Target: (S)-ureidoglycine aminohydrolase cupin domain-containing protein from Roseobacteraceae.

Target sequence: MTAAAGQGAFCPQTDIPNPETPMSLLVPLDPSPDFAPKEATAAPERLLEGAPSFKTWELDTALAEAAKWGKIRTGIWEATAGKTISIKGETFEFCHILSGRCEISEDGGETHVFGAGDSFVMKPGFTGSRNTLETVKKIFVIAS

Starting nanobody, numbered sequentially along the chain: EVQLVESGGGLVQAGGSLRLSCVASGITEPLRFLAWYRQPPGNERDWVATIYQTETRYADSVKGRFTVSRDNAKNTLYLQMNSLEPEDTATYYCWDMLRDIWGQGTLVTVSS

Modelled complex:
Amino acid sequence: MTAAAGQGAFCPQTDIPNPETPMSLLVPLDPSPDFAPKEATAAPERLLEGAPSFKTWELDTALAEAAKWGKIRTGIWEATAGKTISIKGETFEFCHILSGRCEISEDGGETHVFGAGDSFVMKPGFTGSRNTLETVKKIFVIAS
Amino acid sequence: EVQLVESGGGLVQAGGSLRLSCVASGITEPLRFLAWYRQPPGNERDWVATIYQTETRYADSVKGRFTVSRDNAKNTLYLQMNSLEPEDTATYYCWDMLRDIWGQGTLVTVSS
């Protein structure tokens, strides 16, 4: 019964990562990343109101380059107040709002307000606008 | 297949005017999301103007001098350029933002 207490030698874990082999294929997303973001402002052809600035933290650029079924980007995005044109073309985008508040308006359709805890998808072919009312931080997944 | 062809460029003296055309072919839907860009010699492309649905917006450097319009029956985007300055010298491109398609460009040279 307690023979299950028999011990195989437990080797101490001294795994030093092979520089060519990642430690894990499970990558947690930190909503408050500790590395520097890529910073940008609204593309002028898309700017409608204000002067929003953007910060993008890419979770794993190696996955984005190596995926067999297309380019997949994941990460954290932050935008200050302002309004921009949103055209997805052939891109799929999933968003989960961590904080802030925005309106997403579809051309010829409805306007939806999203805040913390809300999620939405913009399918290929989407055209419309995003009006950031309070600085938004979101998780994104983009397939293209 | 969709193609954009710009025309109407040329040599003009400062203070003059030109009208550029961007003709789309292979389109089955109206032109809705279009921009003009320009590339001055030795520089990157700069935004000039956008038509987004019924709204038009302009770069500060051309506001009041340039006007964008379109003729959906002809699948054509226009850029009327007035009061031209030597700084307006560039190759001008139209861009279909929805389809991500650029024209080949038309050269505008403004002499002093």
């Amino acid at each position: 019964m307690t023979a299950a207490a028999g011990q195989g030698a437990f080797c101490p874990q001294t795994d030093i990562p092979n520089p060519e082999t990642p430690m894990s294929l499970l990558v947690p997303l930190d909503p408050s990343p500790d590395f520097a973001p890529k910073e940008a402002t609204a593309a002028p052809e898309r700017l409608l109101e204000g002067a929003p600035s953007f910060k993008t933290w890419e979770l794993d650029t190696a996955l984005a380059e190596a995926a067999k079924w297309g380019k997949i980007r994941t990460g954290i995005w932050e935008a200050t107040a302002g309004k921009t044109i949103s055209i997805k073309g052939e891109t799929f985008e999933f968003c989960h709002i961590l904080s802030g508040r925005c309106e997403i308006s579809e051309d010829g359709g409805e306007t939806h307000v999203f805040g913390a805890g809300d999620s939405f998808v913009m399918k290929p072919g989407f055209t419309g606008s995003r009006n950031t009312l309070e600085t938004v931080k979101k998780i994104f997944v983009i397939a293209s | 297949e969709v193609q954009l062809v710009e025309s109407g460029g040329g040599l003009v003296q400062a203070g003059g005017s030109l009208r550029l055309s961007c003709v789309a072919s292979g389109i089955t839907e109206p032109l809705r999301f279009l921009a003009w860009y320009r590339q001055p010699p030795g520089n990157e492309r700069d935004w000039v103007a956008t038509i987004y649905q019924t709204e038009t917006r302009y770069a500060d450097s051309v506001k009041g001098r340039f006007t964008v319009s379109r003729d959906n029956a002809k699948n054509t985007l226009y850029l009327q350029m007035n009061s031209l300055e030597p700084e307006d010298t560039a190759t001008y491109y139209c861009w279909d933002m929805l389809r991500d398609i650029w024209g080949q460009g038309t050269l505008v040279t403004v002499s002093s």

Nothing here is measured; all structures and effects on binding are predictions.

## Step 1: F33Y

The binder's Phe33, in CDR1, rests against target Ile87 and Thr127. According to the prediction, the F33Y variant binds better than the starting design, and it becomes the parent for the next step. Tyr33 keeps both contacts, reaches target Asp107 and hydrogen-bonds to Asp107 and Thr127. The added hydroxyl probably accounts for the gain.

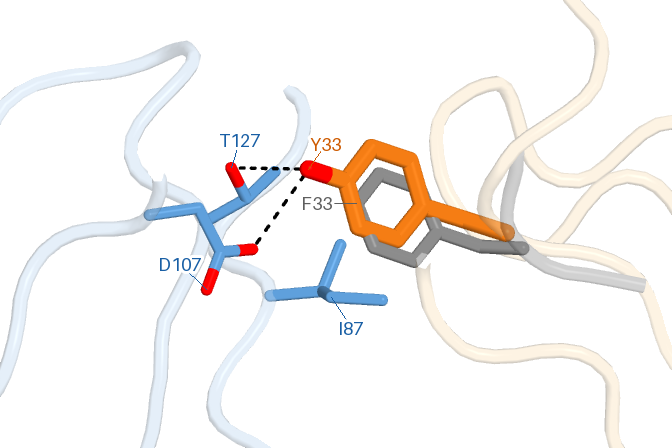
F33Y beside target Ile87, Asp107 and Thr127, with the old side chain in gray, the new one in orange and target residues in blue. Dashes in these pictures mark polar contacts in a single prediction; the description keeps to bonds found in a majority of the models.

## Step 2: W95H

Trp95 in CDR3 lies against target Glu45. The W95H variant is predicted to bind less tightly than the parent and is dropped. His95 makes no lasting contact, probably because its smaller ring cannot span the gap.

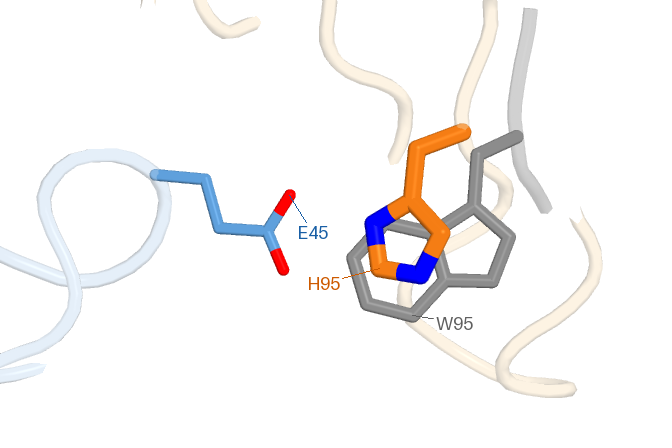
W95H with target Glu45.

## Step 3: T50E

Thr50 in CDR2 touches target Glu45 and hydrogen-bonds to its backbone. Predicted binding under T50E is greatly impaired, so Thr50 stays. Glu50 still touches Glu45 but loses the hydrogen bond. It has no hydroxyl to donate one, and its negative charge is probably unwelcome beside another glutamate.

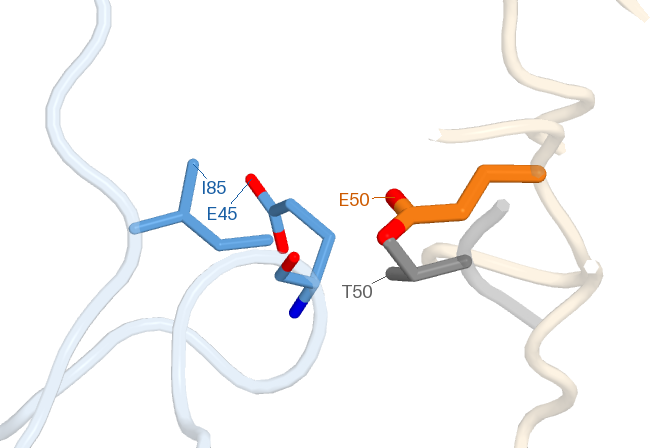
T50E with target Glu45 and Ile85.

## Step 4: E55Y

Glu55 in CDR2 has no stable contact with the target. With E55Y, the binder's modelled hold is tighter, and the mutation joins F33Y in the parent. Tyr55 lies against target Leu48 and Glu49 and hydrogen-bonds to Glu49 and Lys83. It seems to extend the interface, offering a ring to the leucine and a polar tip to the charged residues.

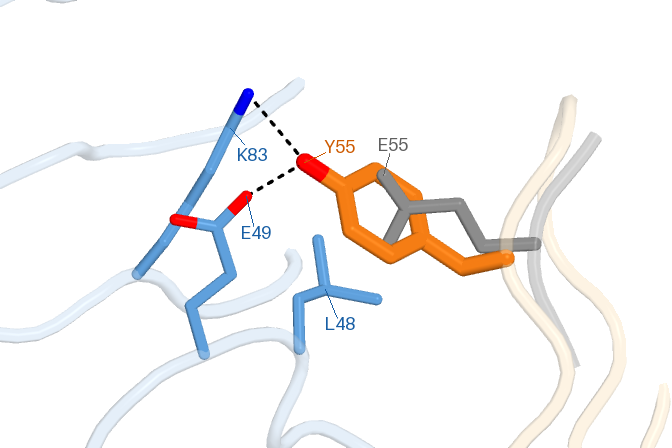
E55Y with target Leu48, Glu49 and Lys83, the old binder overlaid on the new pose.

## Step 5: Y33E

The parent's Tyr33 touches target Ile87 and hydrogen-bonds to Asp107 and Thr127. The prediction has Y33E binding worse than the parent, which is retained. Glu33 still touches Ile87 and Thr127, but both hydrogen bonds vanish and its carboxylate sits close to Asp107, where repulsion is likely.

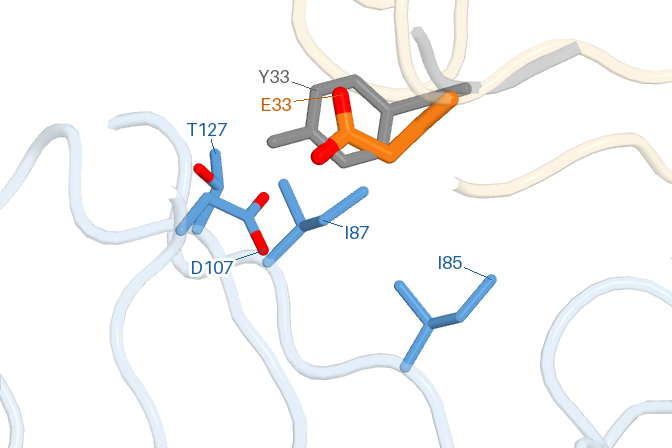
Y33E with target Ile85, Ile87, Asp107 and Thr127.

## Step 6: Y52W

Tyr52 in CDR2 sits against target Leu48, Ile85 and Asp107, hydrogen-bonding to Asp107 and the Gly128 backbone. The Y52W variant is expected to bind far less tightly than the parent and is set aside. Trp52 touches target Leu48, Ile85 and Ser129 but makes neither bond, and binder Tyr55 loses both of its hydrogen bonds too. The larger ring appears to disturb a neighbor as well as giving up the hydroxyl.

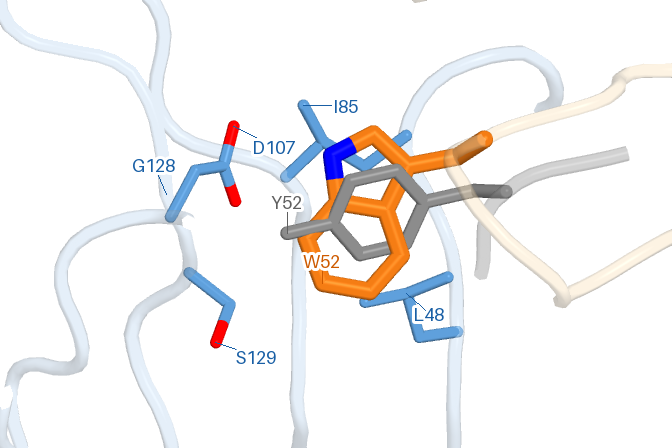
Y52W with target Leu48, Ile85, Asp107, Gly128 and Ser129.

## Step 7: Y33F+Y55D

Binder Tyr33 hydrogen-bonds to target Asp107 and Thr127, and binder Tyr55 to target Glu49 and Lys83. Computed binding under Y33F+Y55D is severely impaired, and both tyrosines stay. Phe33 only rests on target Ile87 and Thr127, Asp55 finds no steady partner, and the binder shifts, losing the contacts of its Thr50. Both earlier gains seem undone, though the cost cannot be divided between the mutations.

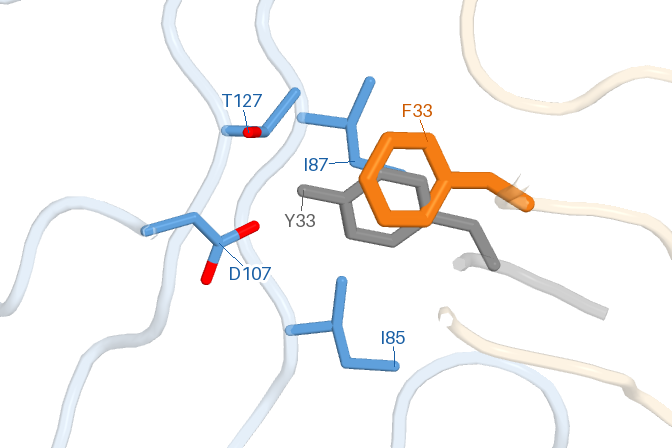
Y33F with target Ile85, Ile87, Asp107 and Thr127.

## Step 8: Y52H

Binder Tyr52 bridges the target's nonpolar Leu48 and Ile85 and its polar groups at Asp107 and Gly128. With Y52H, the predicted hold is looser, so the parent stands. His52 touches only Ile85, and binder Tyr33 and Gln53 each lose a hydrogen bond. Histidine is probably too short to reach the partners of the tyrosine hydroxyl.

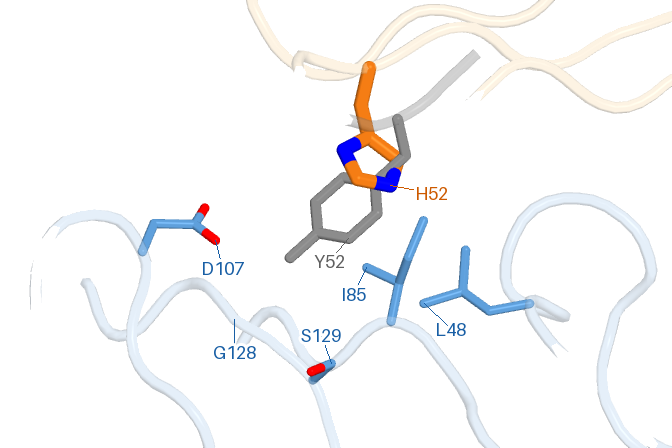
Y52H with target Leu48, Ile85, Asp107, Gly128 and Ser129.

## Step 9: Y55N

The parent's Tyr55 covers target Leu48 and bonds to Glu49 and Lys83. According to the prediction, Y55N binds far worse than the parent, and it is discarded. Asn55 makes no persistent contact, suggesting that a polar group is of little use here without the ring's reach and surface.

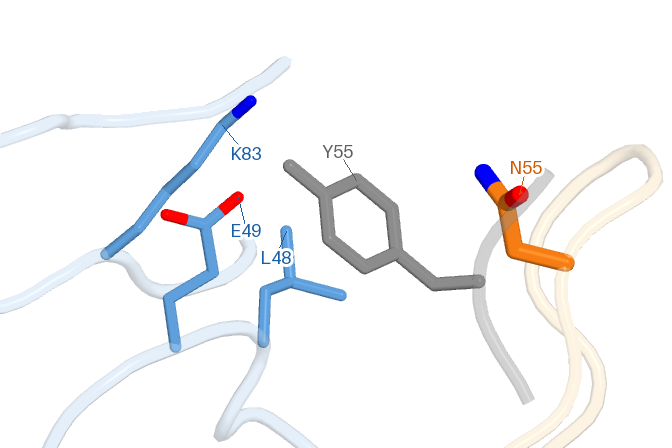
Y55N with target Leu48, Glu49 and Lys83.

## Step 10: Y55W

Y55W puts a larger aromatic at the same binder position, where tyrosine meets target Leu48, Glu49 and Lys83. This variant is modelled as binding much less tightly, and the parent is unchanged. Trp55 keeps only the Leu48 contact. Aromatic surface alone seems insufficient without tyrosine's hydrogen bonds.

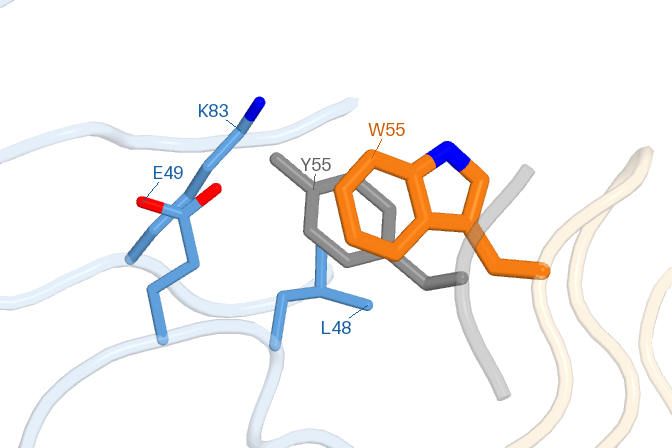
Y55W with target Leu48, Glu49 and Lys83.

## Step 11: Y52F+Y55Q

Binder Tyr52 and Tyr55 both touch target Leu48, and between them they hydrogen-bond to Asp107, Gly128, Glu49 and Lys83. Predicted binding under Y52F+Y55Q is greatly impaired, and neither mutation is kept. Phe52 still meets target Leu48 and Ile85, while Gln55 merely grazes Leu48. The missing hydrogen bonds are a likely cause, but neither mutation is tested alone.

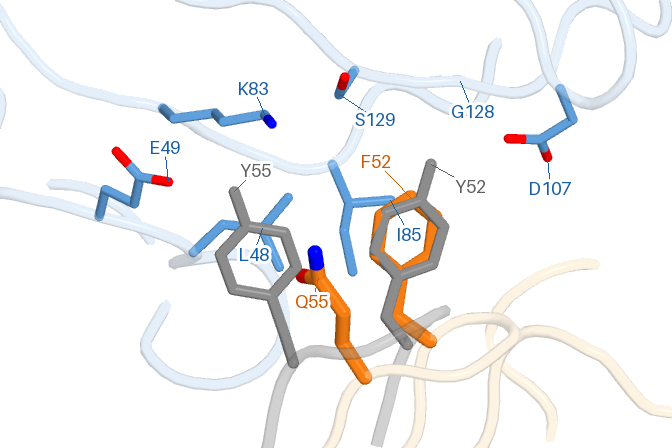
Y52F+Y55Q with target Leu48, Glu49, Lys83, Ile85, Asp107 and Gly128.

## Step 12: Q53N+W95D

Gln53 in CDR2 hydrogen-bonds to target Asp107, and Trp95 in CDR3 leans on target Glu45. With Q53N+W95D, the computed hold is much looser, so the parent stays. Asn53 only brushes Asp107, Asp95 has no stable contact, and binder Tyr52 loses its bond to target Gly128. Shorter side chains and an acid near Glu45 may both contribute.

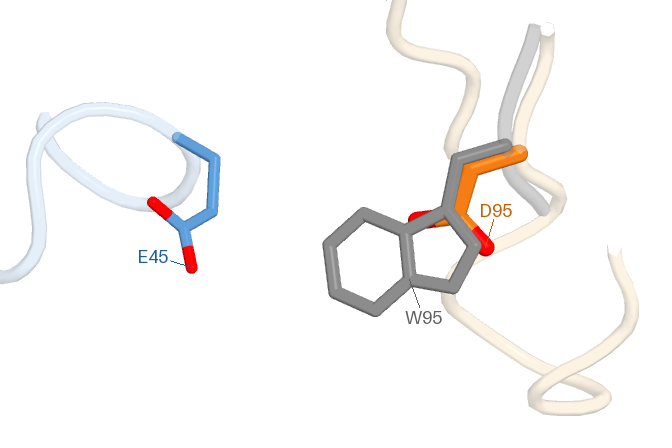
W95D with target Glu45.

## Step 13: T50D

T50D puts a short acid in place of binder Thr50, which bonds to the backbone of target Glu45. The prediction has this variant binding far worse than the parent, and it is dropped. No reliable bound arrangement emerges, so contacts cannot explain the result. Repulsion from Glu45 is plausible, as with T50E.

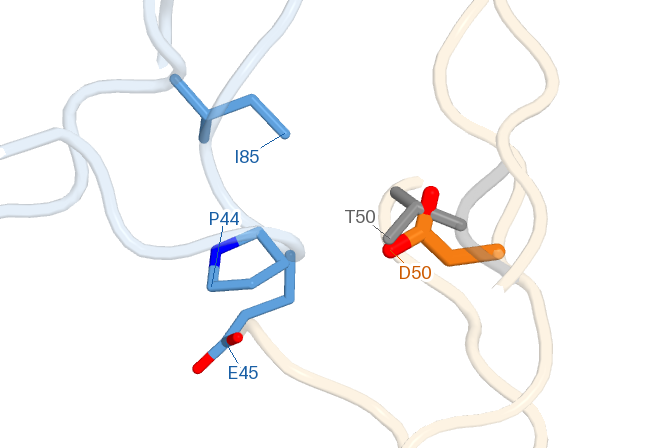
T50D with target Pro44, Glu45 and Ile85.

## Step 14: T50W

T50W places a large ring where binder Thr50 fits against target Glu45. The variant is expected to bind far less tightly, and the parent keeps threonine. Again the binder cannot be placed with confidence, so crowding at this position is only a guess.

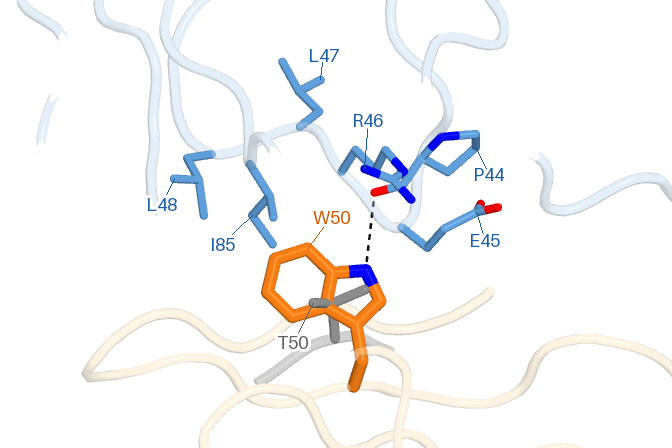
T50W with target Pro44, Glu45, Arg46, Leu47, Leu48 and Ile85.

## Step 15: Y33I+M97L

Binder Tyr33 contacts target Ile87, Asp107 and Thr127, while Met97 in CDR3 touches target Glu45. Predicted binding under Y33I+M97L is improved, and both mutations are kept. Ile33 gives up the tyrosine's hydrogen bonds and nestles against target Ile85 and Ile87, and Leu97 touches Glu45 and Ile87. Binder Arg32 now forms a salt bridge with Asp107, and binder Leu98 reaches Thr127. Nonpolar packing around the target's isoleucines and a new partner for Asp107 probably outweigh the lost bonds, though neither mutation can be credited alone.

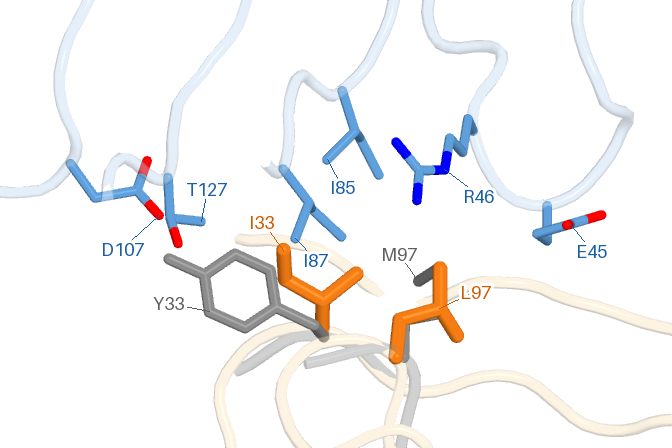
Y33I+M97L with target Glu45, Ile85, Ile87, Asp107 and Thr127.

## What the predictions favor

The best design differs from the start by F33I+E55Y+M97L. It is predicted to bind far better, and its interface is modelled with confidence.

Final sequence: EVQLVESGGGLVQAGGSLRLSCVASGITEPLRILAWYRQPPGNERDWVATIYQTYTRYADSVKGRFTVSRDNAKNTLYLQMNSLEPEDTATYYCWDLLRDIWGQGTLVTVSS

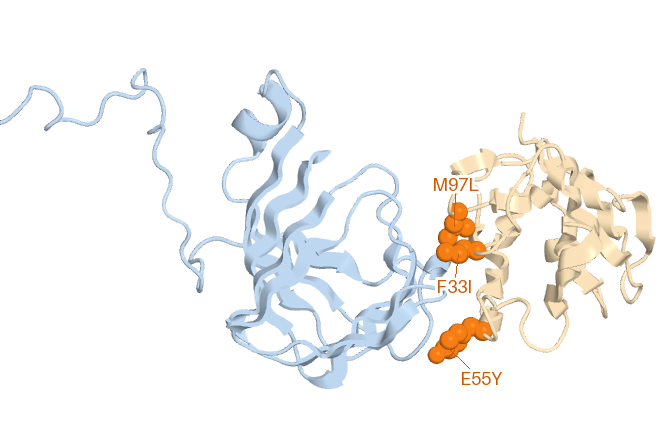
The whole final complex, with the target in pale blue, the binder in pale orange and side chains that differ from the start as orange spheres.

The predictions favor tyrosine at binder positions 52 and 55. Both rings meet target Leu48, with Tyr52 hydrogen-bonding to Asp107 and Tyr55 to Glu49 and Lys83. Every variant that replaces either fares worse, even with another aromatic.

Around target Glu45, they favor a small hydrogen-bonding threonine at binder position 50 and a broad tryptophan at 95. Binder Tyr37 and Trp47 also line this patch, and binder Arg57 meets target Leu47 and Leu48, but these three are untested.

Toward target Ile85 and Ile87, the preferred combination is branched and nonpolar: binder Ile33 with Leu97, while binder Arg32 and Gln53 engage target Asp107. With methionine at 97, tyrosine is favored over phenylalanine at 33.

The predictions argue against acids at binder positions 33, 50 and 55, which face acidic target residues, and against bulk at 50 or a smaller side chain at 95.